Engineer: The target is a phasin protein from Pseudooceanicola.

Target sequence: MAKEDTFLAQLAGMNPALKVYEAWMRGTTDLMAFAAKRFEKDLEFQKSLITAKPQDLPHLQMQFWQGVLDDYHEEAGRMVSYAREAGVPNI

Starting minibinder: SSEEEKEFLKNIIEATLEELEEDYGDDDETLADVVDAIKDLADDIVNGKDTSETHQKLVEAMSNYSLKNSISGGALMLIYFIFLVLALLPKN

Predicted starting complex, target first:
Amino acid sequence: MAKEDTFLAQLAGMNPALKVYEAWMRGTTDLMAFAAKRFEKDLEFQKSLITAKPQDLPHLQMQFWQGVLDDYHEEAGRMVSYAREAGVPNI
Amino acid sequence: SSEEEKEFLKNIIEATLEELEEDYGDDDETLADVVDAIKDLADDIVNGKDTSETHQKLVEAMSNYSLKNSISGGALMLIYFIFLVLALLPKN
């Protein structure tokens, strides 16, 4: 009984470090998926530029950057959520 | 989170952006416009203000920058910086 209580206390002390590791692994995986998605969208945008008329370029650029900033805002929100899960104080 | 922590992050972000503008902005007015738009958006976020106008300002600034320059390593650096700013700022 006393040996098992000591073992359980040791596991409880390791739990916070496992949460941090898990959060960082999840965040890293999510960033890789995000980068791949952005790369695909960037390629589609470059393809649209090849056939675009000059008068359409400002609109296409604005649409593209609107999407980029919206996507980055969402991703930043997910990163903050992962940091909160790991116990990092909000700033 | 305290208002002091938000102000500290804002000051670090502004100092970084001012260095970028000093190093490159005089030679590229579209980059200076991007830097200014980032500062204004970050200020609205830190102060909990509505971001509709500054968000649109940054969209327009990035569009003009990309028209003058390619989507290049410079644009990726700016996107990375914006991502860091947004990731460090609390949403509520």

Analyst: Every structure and outcome here is a computed prediction, not a laboratory measurement.

Engineer: The first round makes the swaps F83M and P90I in the binder. What happens?

Analyst: Predicted affinity is about the same, so the starting design remains the running best. In helix 4, F83 rests against target Y72, whereas methionine reaches target W65 and L69, and I90 grazes target H73. The pose shifts, bringing binder A87 onto target Y72 and taking binder V59 off target W65. These gains and losses may cancel.

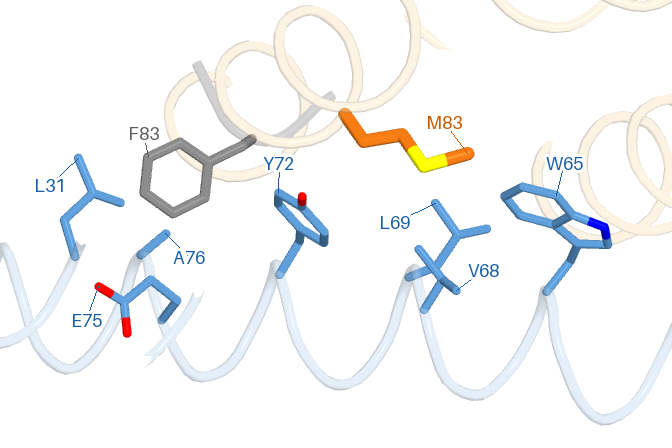
F83M near target W65, L69 and Y72, with the old side chain gray, the new one orange and target residues blue. Throughout, dashed lines are the polar contacts of just the one model drawn; some don't hold up in repeat predictions, and the text doesn't count them.

Engineer: What about S63W with I71Y?

Analyst: The pair is predicted to weaken binding and is dropped. S63, in helix 3, fits against target Q61 and M62, while loop residue I71 has no steady contact. The variant cannot be placed reliably. Tryptophan may be too bulky for the serine's space, though the tyrosine could also matter.

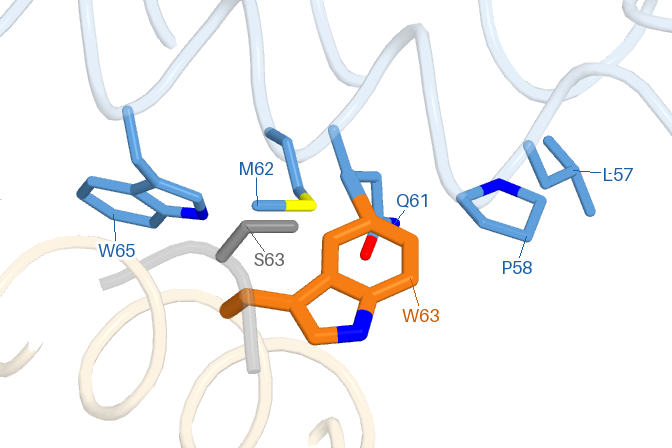
S63W beside target Q61, M62 and W65.

Engineer: And E5L with L58V?

Analyst: Predicted affinity is lower, so neither stays. E5, in helix 1, only brushes target N90, while L58, in helix 3, leans on target L69. The shorter valine might not reach that hydrophobic partner, but there is no dependable pose to confirm it.

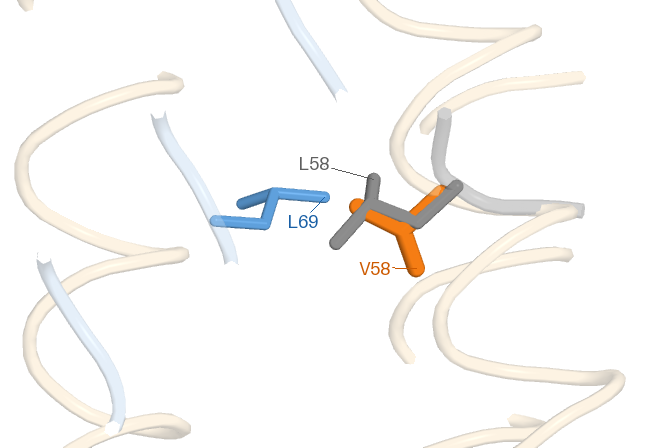
L58V overlaid on the earlier pose, beside target L69.

Engineer: This round combines K6Y, E60D, I79H and I82L.

Analyst: They are predicted to weaken binding, and the starting design stands. E60 skims target M62, and the other three hold no steady contact, so the old interface explains little, and the new one is uncertain. Putting a polar histidine in place of I79 might disturb the binder's own packing.

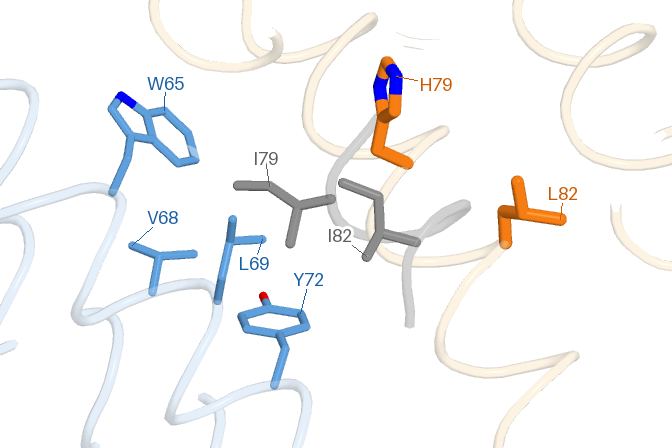
I79H and I82L overlaid on the earlier pose, with target W65, V68, L69 and Y72.

Engineer: How do F83T and L86F fare?

Analyst: Predicted affinity falls, and both are discarded. F83 meets target Y72, while L86 has no regular partner. No convincing pose emerges, but small, polar threonine plausibly covers less hydrophobic surface than either phenylalanine or the methionine tried earlier.

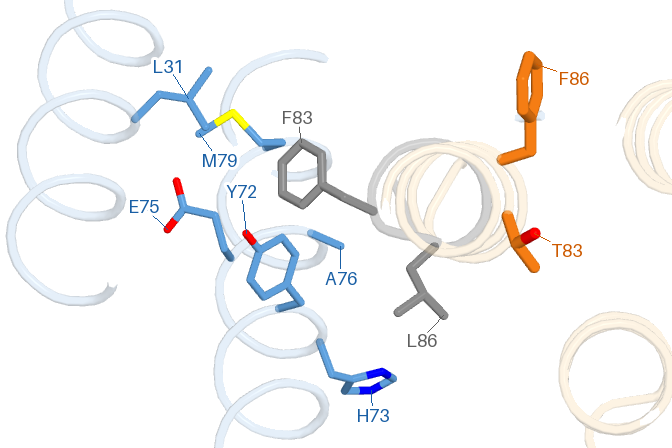
F83T and L86F overlaid on the earlier pose, near target Y72, H73 and A76.

Engineer: What comes of H55K and N92Q?

Analyst: Predicted affinity is higher, making this the running best. H55, in helix 3, lies against target L69 and hydrogen-bonds to target D70, whereas lysine only grazes that leucine. The pose shifts, and binder S66 moves its hydrogen bond from target W65 to Q61. Position 92 has no steady contact before or after. Since the local contacts thin out, the gain may come from the new seating.

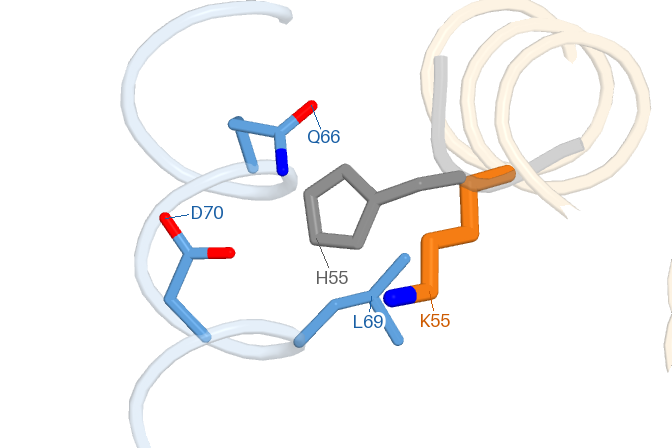
H55K beside target Q66, L69 and D70.

Engineer: On that design, what do V59W, S66F, L76W and Y80F do?

Analyst: Predicted affinity is far lower, and the set is rejected. All four sit at the interface: V59 against target M62, W65 and Q66, S66 bonded to target Q61, L76 on target W65, and Y80 across target W65, V68 and Y72. Three swaps add considerable bulk, which probably crowds this patch, but with no trustworthy pose none can be singled out.

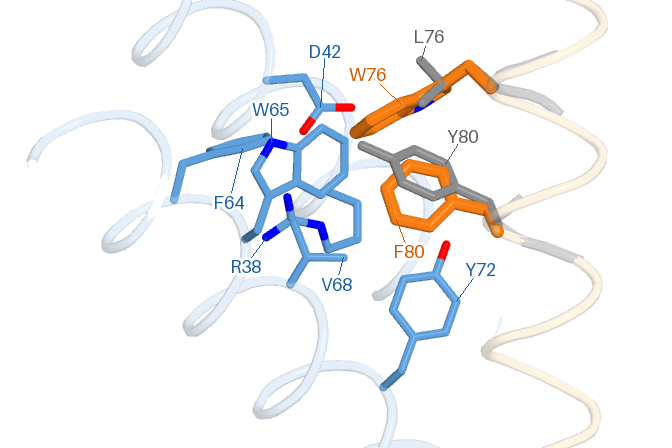
Y80F and L76W overlaid on the earlier pose, with target D42, W65, V68 and Y72.

Engineer: What about V59Q with E60I?

Analyst: These are predicted to weaken binding greatly, so the running best holds. The variant has no clear placement. V59 nestles among target M62, W65 and Q66, while E60 is peripheral. Both glutamine and tryptophan at 59 accompany large losses, suggesting that a compact hydrophobic residue suits the spot, although neither appears alone.

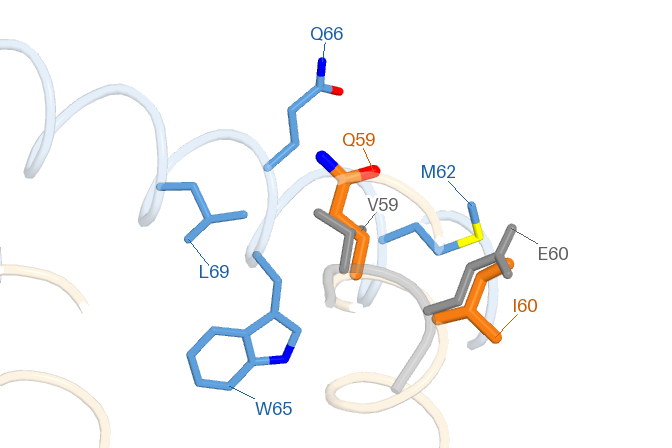
V59Q and E60I near target M62, W65 and Q66.

Engineer: And E5T with D28N?

Analyst: Predicted affinity drops sharply, and the pair is set aside. E5 lightly touches target N90 and I91, loop residue D28 has no steady partner, and the variant's position is unresolved. The contacts don't explain a loss this large.

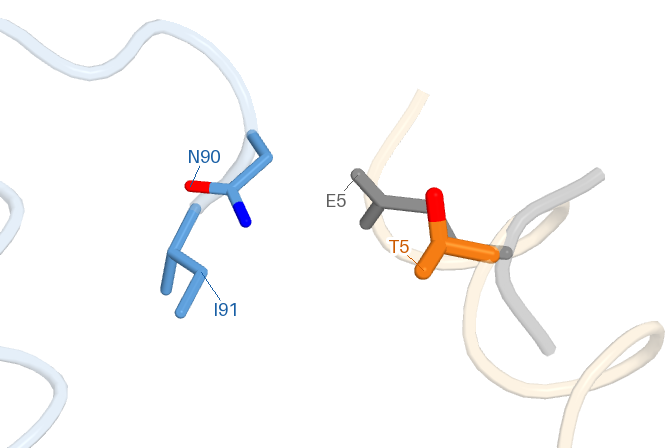
E5T overlaid on the earlier pose, beside target N90 and I91.

Engineer: This round pairs K55R with K91H.

Analyst: Predicted affinity is far higher, and both swaps enter the running best. Where lysine only skims target L69, arginine settles against it and forms a salt bridge with target D70. Its long side chain and broad charged tip suit a hydrophobic residue next to an acid. In helix 4, H91 meets target V80, where K91 has no steady contact. Either swap, or both, could supply the gain.

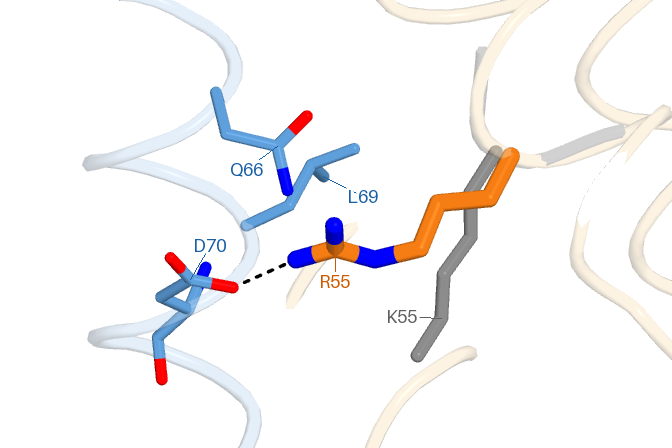
K55R beside target Q66, L69 and D70.

Engineer: What follows from Y80V and F83A?

Analyst: They are predicted to weaken binding severely and are not kept. In the running best, Y80 hydrogen-bonds to target D42 and covers target W65, V68 and Y72. F83 shares those three hydrophobic partners and adds target L69. Shrinking both rings probably strips out the middle of the interface, and no reliable pose remains.

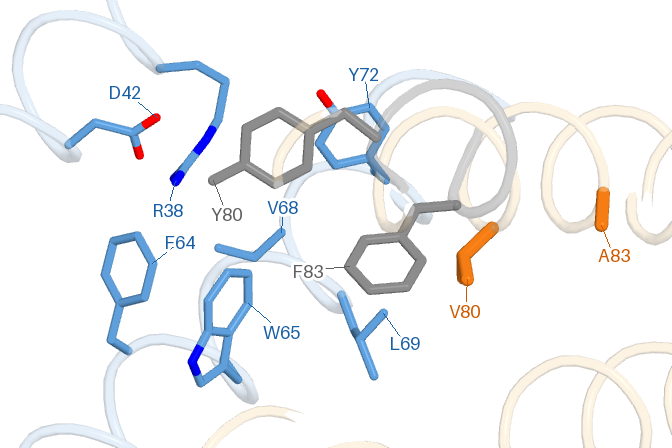
Y80V and F83A overlaid on the earlier pose, with target D42, W65, V68, L69 and Y72.

Engineer: How about Y80L with L88R?

Analyst: Predicted affinity is much lower, leaving the running best unchanged. Leucine cannot make the tyrosine's hydrogen bond to target D42, and arginine puts a charge where L88 rests on target A76. Either could hurt, but the variant's placement is too uncertain to say which.

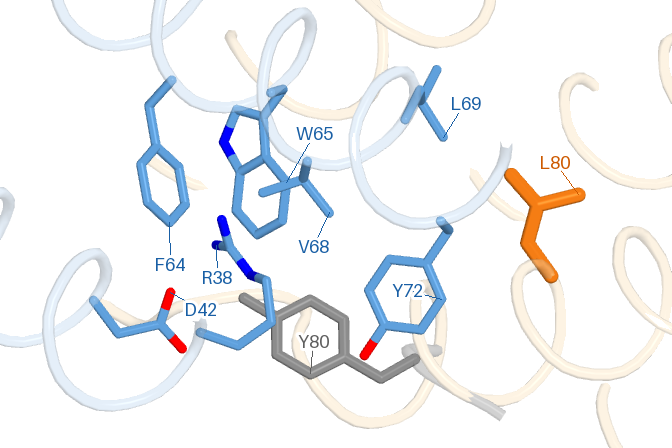
Y80L overlaid on the earlier pose, near target D42, W65, V68 and Y72.

Engineer: What do D26G, S63A, S70T and L84Y give?

Analyst: Lower predicted affinity, so the set is dropped. A63 keeps the serine's contacts with target Q61 and M62, and Y84 meets target Y72 as the leucine does. Positions 26 and 70 have no steady contact either way. These unchanged partners leave the loss unexplained.

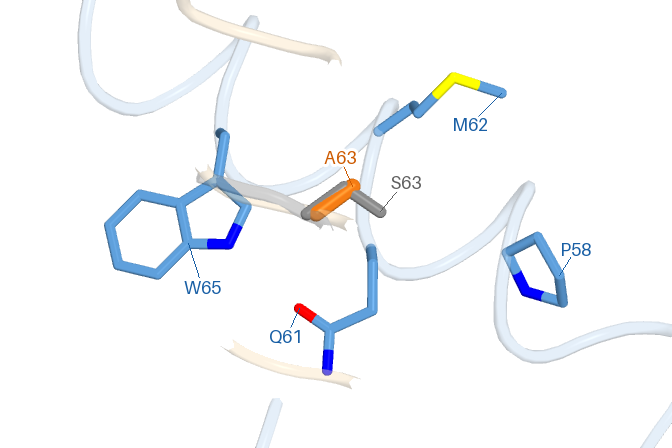
S63A among target P58, Q61, M62 and W65.

Engineer: Now take E5K, L58M, E60R and L76K.

Analyst: Together they are predicted to weaken binding greatly, and none is retained. L76, in helix 4, lies on target W65, but lysine gives that up and merely brushes target D42. M58 still meets target L69, R60 still skims target M62, and K5 bonds to the backbone of target N90, replacing the glutamate's bond and packing there. Losing hydrophobic cover on the tryptophan is a plausible cause, though the binder also gains considerable positive charge.

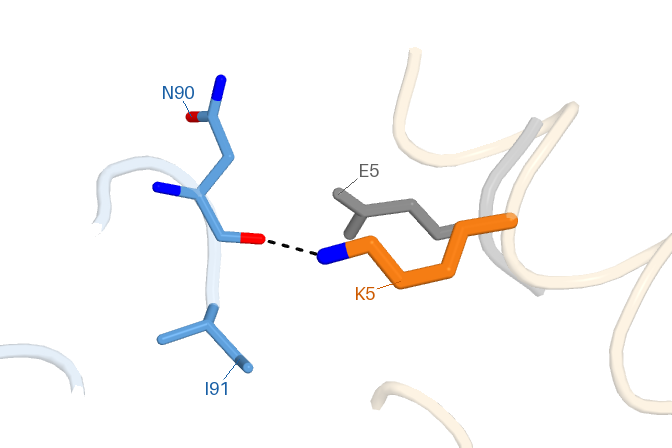
E5K beside target N90 and I91.

Engineer: What happens with E5T, S63A, S70I and P90A?

Analyst: The combination is predicted to strengthen binding and becomes the running best. T5 bonds to the backbone of target N90, A63 stays against target Q61 and M62, and loop residue I70 has no steady contact. A90 now grazes target H73. Its neighbor, binder H91, leaves target V80 to lie against target H73 and hydrogen-bond to the backbones of target H73 and G77.

Replacing proline may let the end of helix 4 settle differently, but no swap is isolated. E5T and S63A each appear earlier in losing combinations, so a group's outcome is weak evidence about any one member.

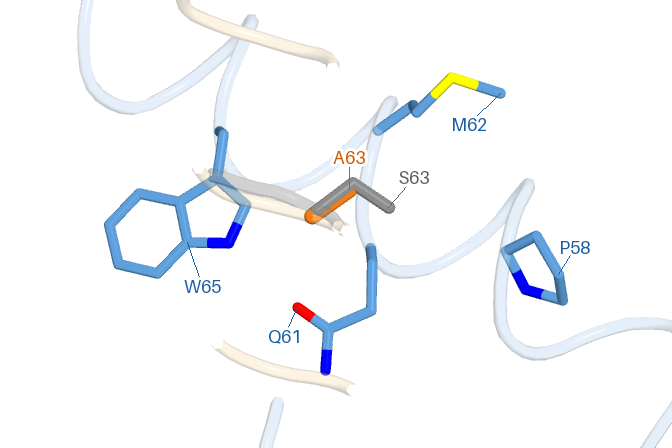
S63A beside target P58, Q61 and M62.

Engineer: And D23E with D27G?

Analyst: Predicted affinity is essentially unchanged, and the running best stays. Neither helix 1 position holds a target contact before or after. Elsewhere, the backbone of binder S1 gains a hydrogen bond to target N90, and binder R55 moves its bond with target Q66 to that residue's backbone, apparently to little effect.

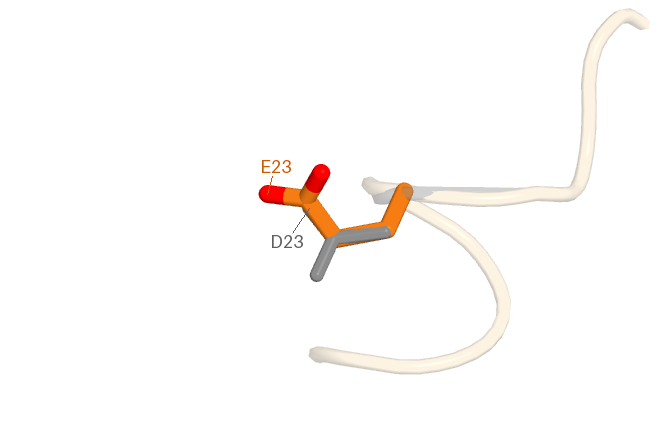
D23E, with no target residue close enough to be drawn.

Engineer: How do R55L and A63L fare?

Analyst: Predicted affinity is far lower, so both are rejected. R55 bonds to target Q66, pairs with target D70 and lies along target L69, whereas leucine keeps only a light touch on the last. L63 trades target M62 for P58 while still meeting target Q61. Binder S66 gains a bond to target W65, but binder V59 loses that tryptophan and binder L67 loses target Q61. The missing polar contacts and the added bulk at 63 may both contribute.

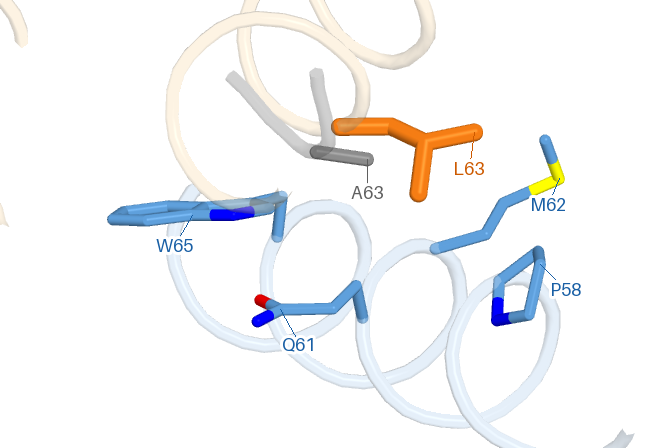
A63L among target P58, Q61, M62 and W65.

Engineer: What about R55H with L88Y?

Analyst: This pair is predicted to weaken binding and is not carried forward. Histidine stays on target L69 but loses the salt bridge to target D70 and the bond to target Q66. Y88 reaches target V80 and I91 instead of A76. Binder E60 gains packing on target M62, while binder V59 and L84 lose target W65 and M79, respectively. The result fits a preference for arginine at 55, though the tyrosine may share responsibility.

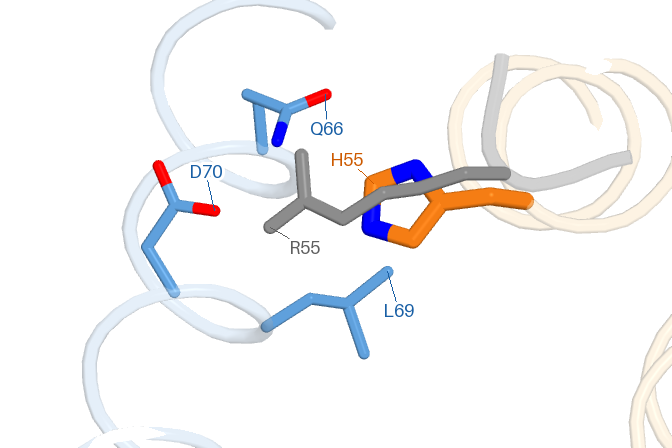
R55H beside target Q66, L69 and D70.

Engineer: Which design is best overall?

Analyst: The one carrying E5T, H55R, S63A, S70I, P90A, K91H and N92Q relative to the start. Its predicted affinity is far higher than the starting design's, and its interface is modelled with confidence.

Final sequence: SSEETKEFLKNIIEATLEELEEDYGDDDETLADVVDAIKDLADDIVNGKDTSETRQKLVEAMANYSLKNIISGGALMLIYFIFLVLALLAHQ

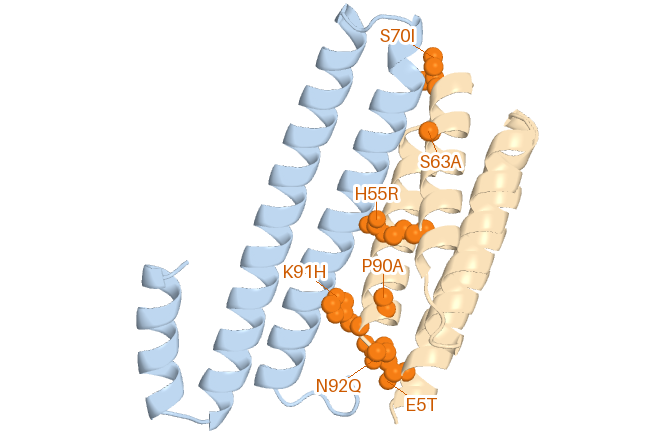
The whole final complex, with the target pale blue, the binder pale orange and side chains that differ from the start as orange spheres.

Engineer: So what does this target want from a binder?

Analyst: The predictions favor hydrophobic cover over target M62, W65, V68, L69 and Y72, supplied by binder helices 3 and 4. In helix 4, that means aromatic rings at 80 and 83, with Y80 also bonding to target D42. Nonpolar L84, A87 and L88 extend the cover across target Y72, A76 and M79. In helix 3, it means moderately sized hydrophobic residues at 58, 59, 62 and 67, with small ones at 63 and 66, where serine bonds to target Q61.

Around that patch, the predictions favor polar anchors: arginine at binder 55 for target Q66 and D70, and histidine at binder 91, preceded by alanine, for the target backbone at H73 and G77.

They disfavor adding bulk at binder 59, 63 or 66, replacing the rings at 80 and 83 with small side chains, putting charges at 76 or 88, and giving up R55. Every round changes several residues, so each of these preferences is an inference from combinations.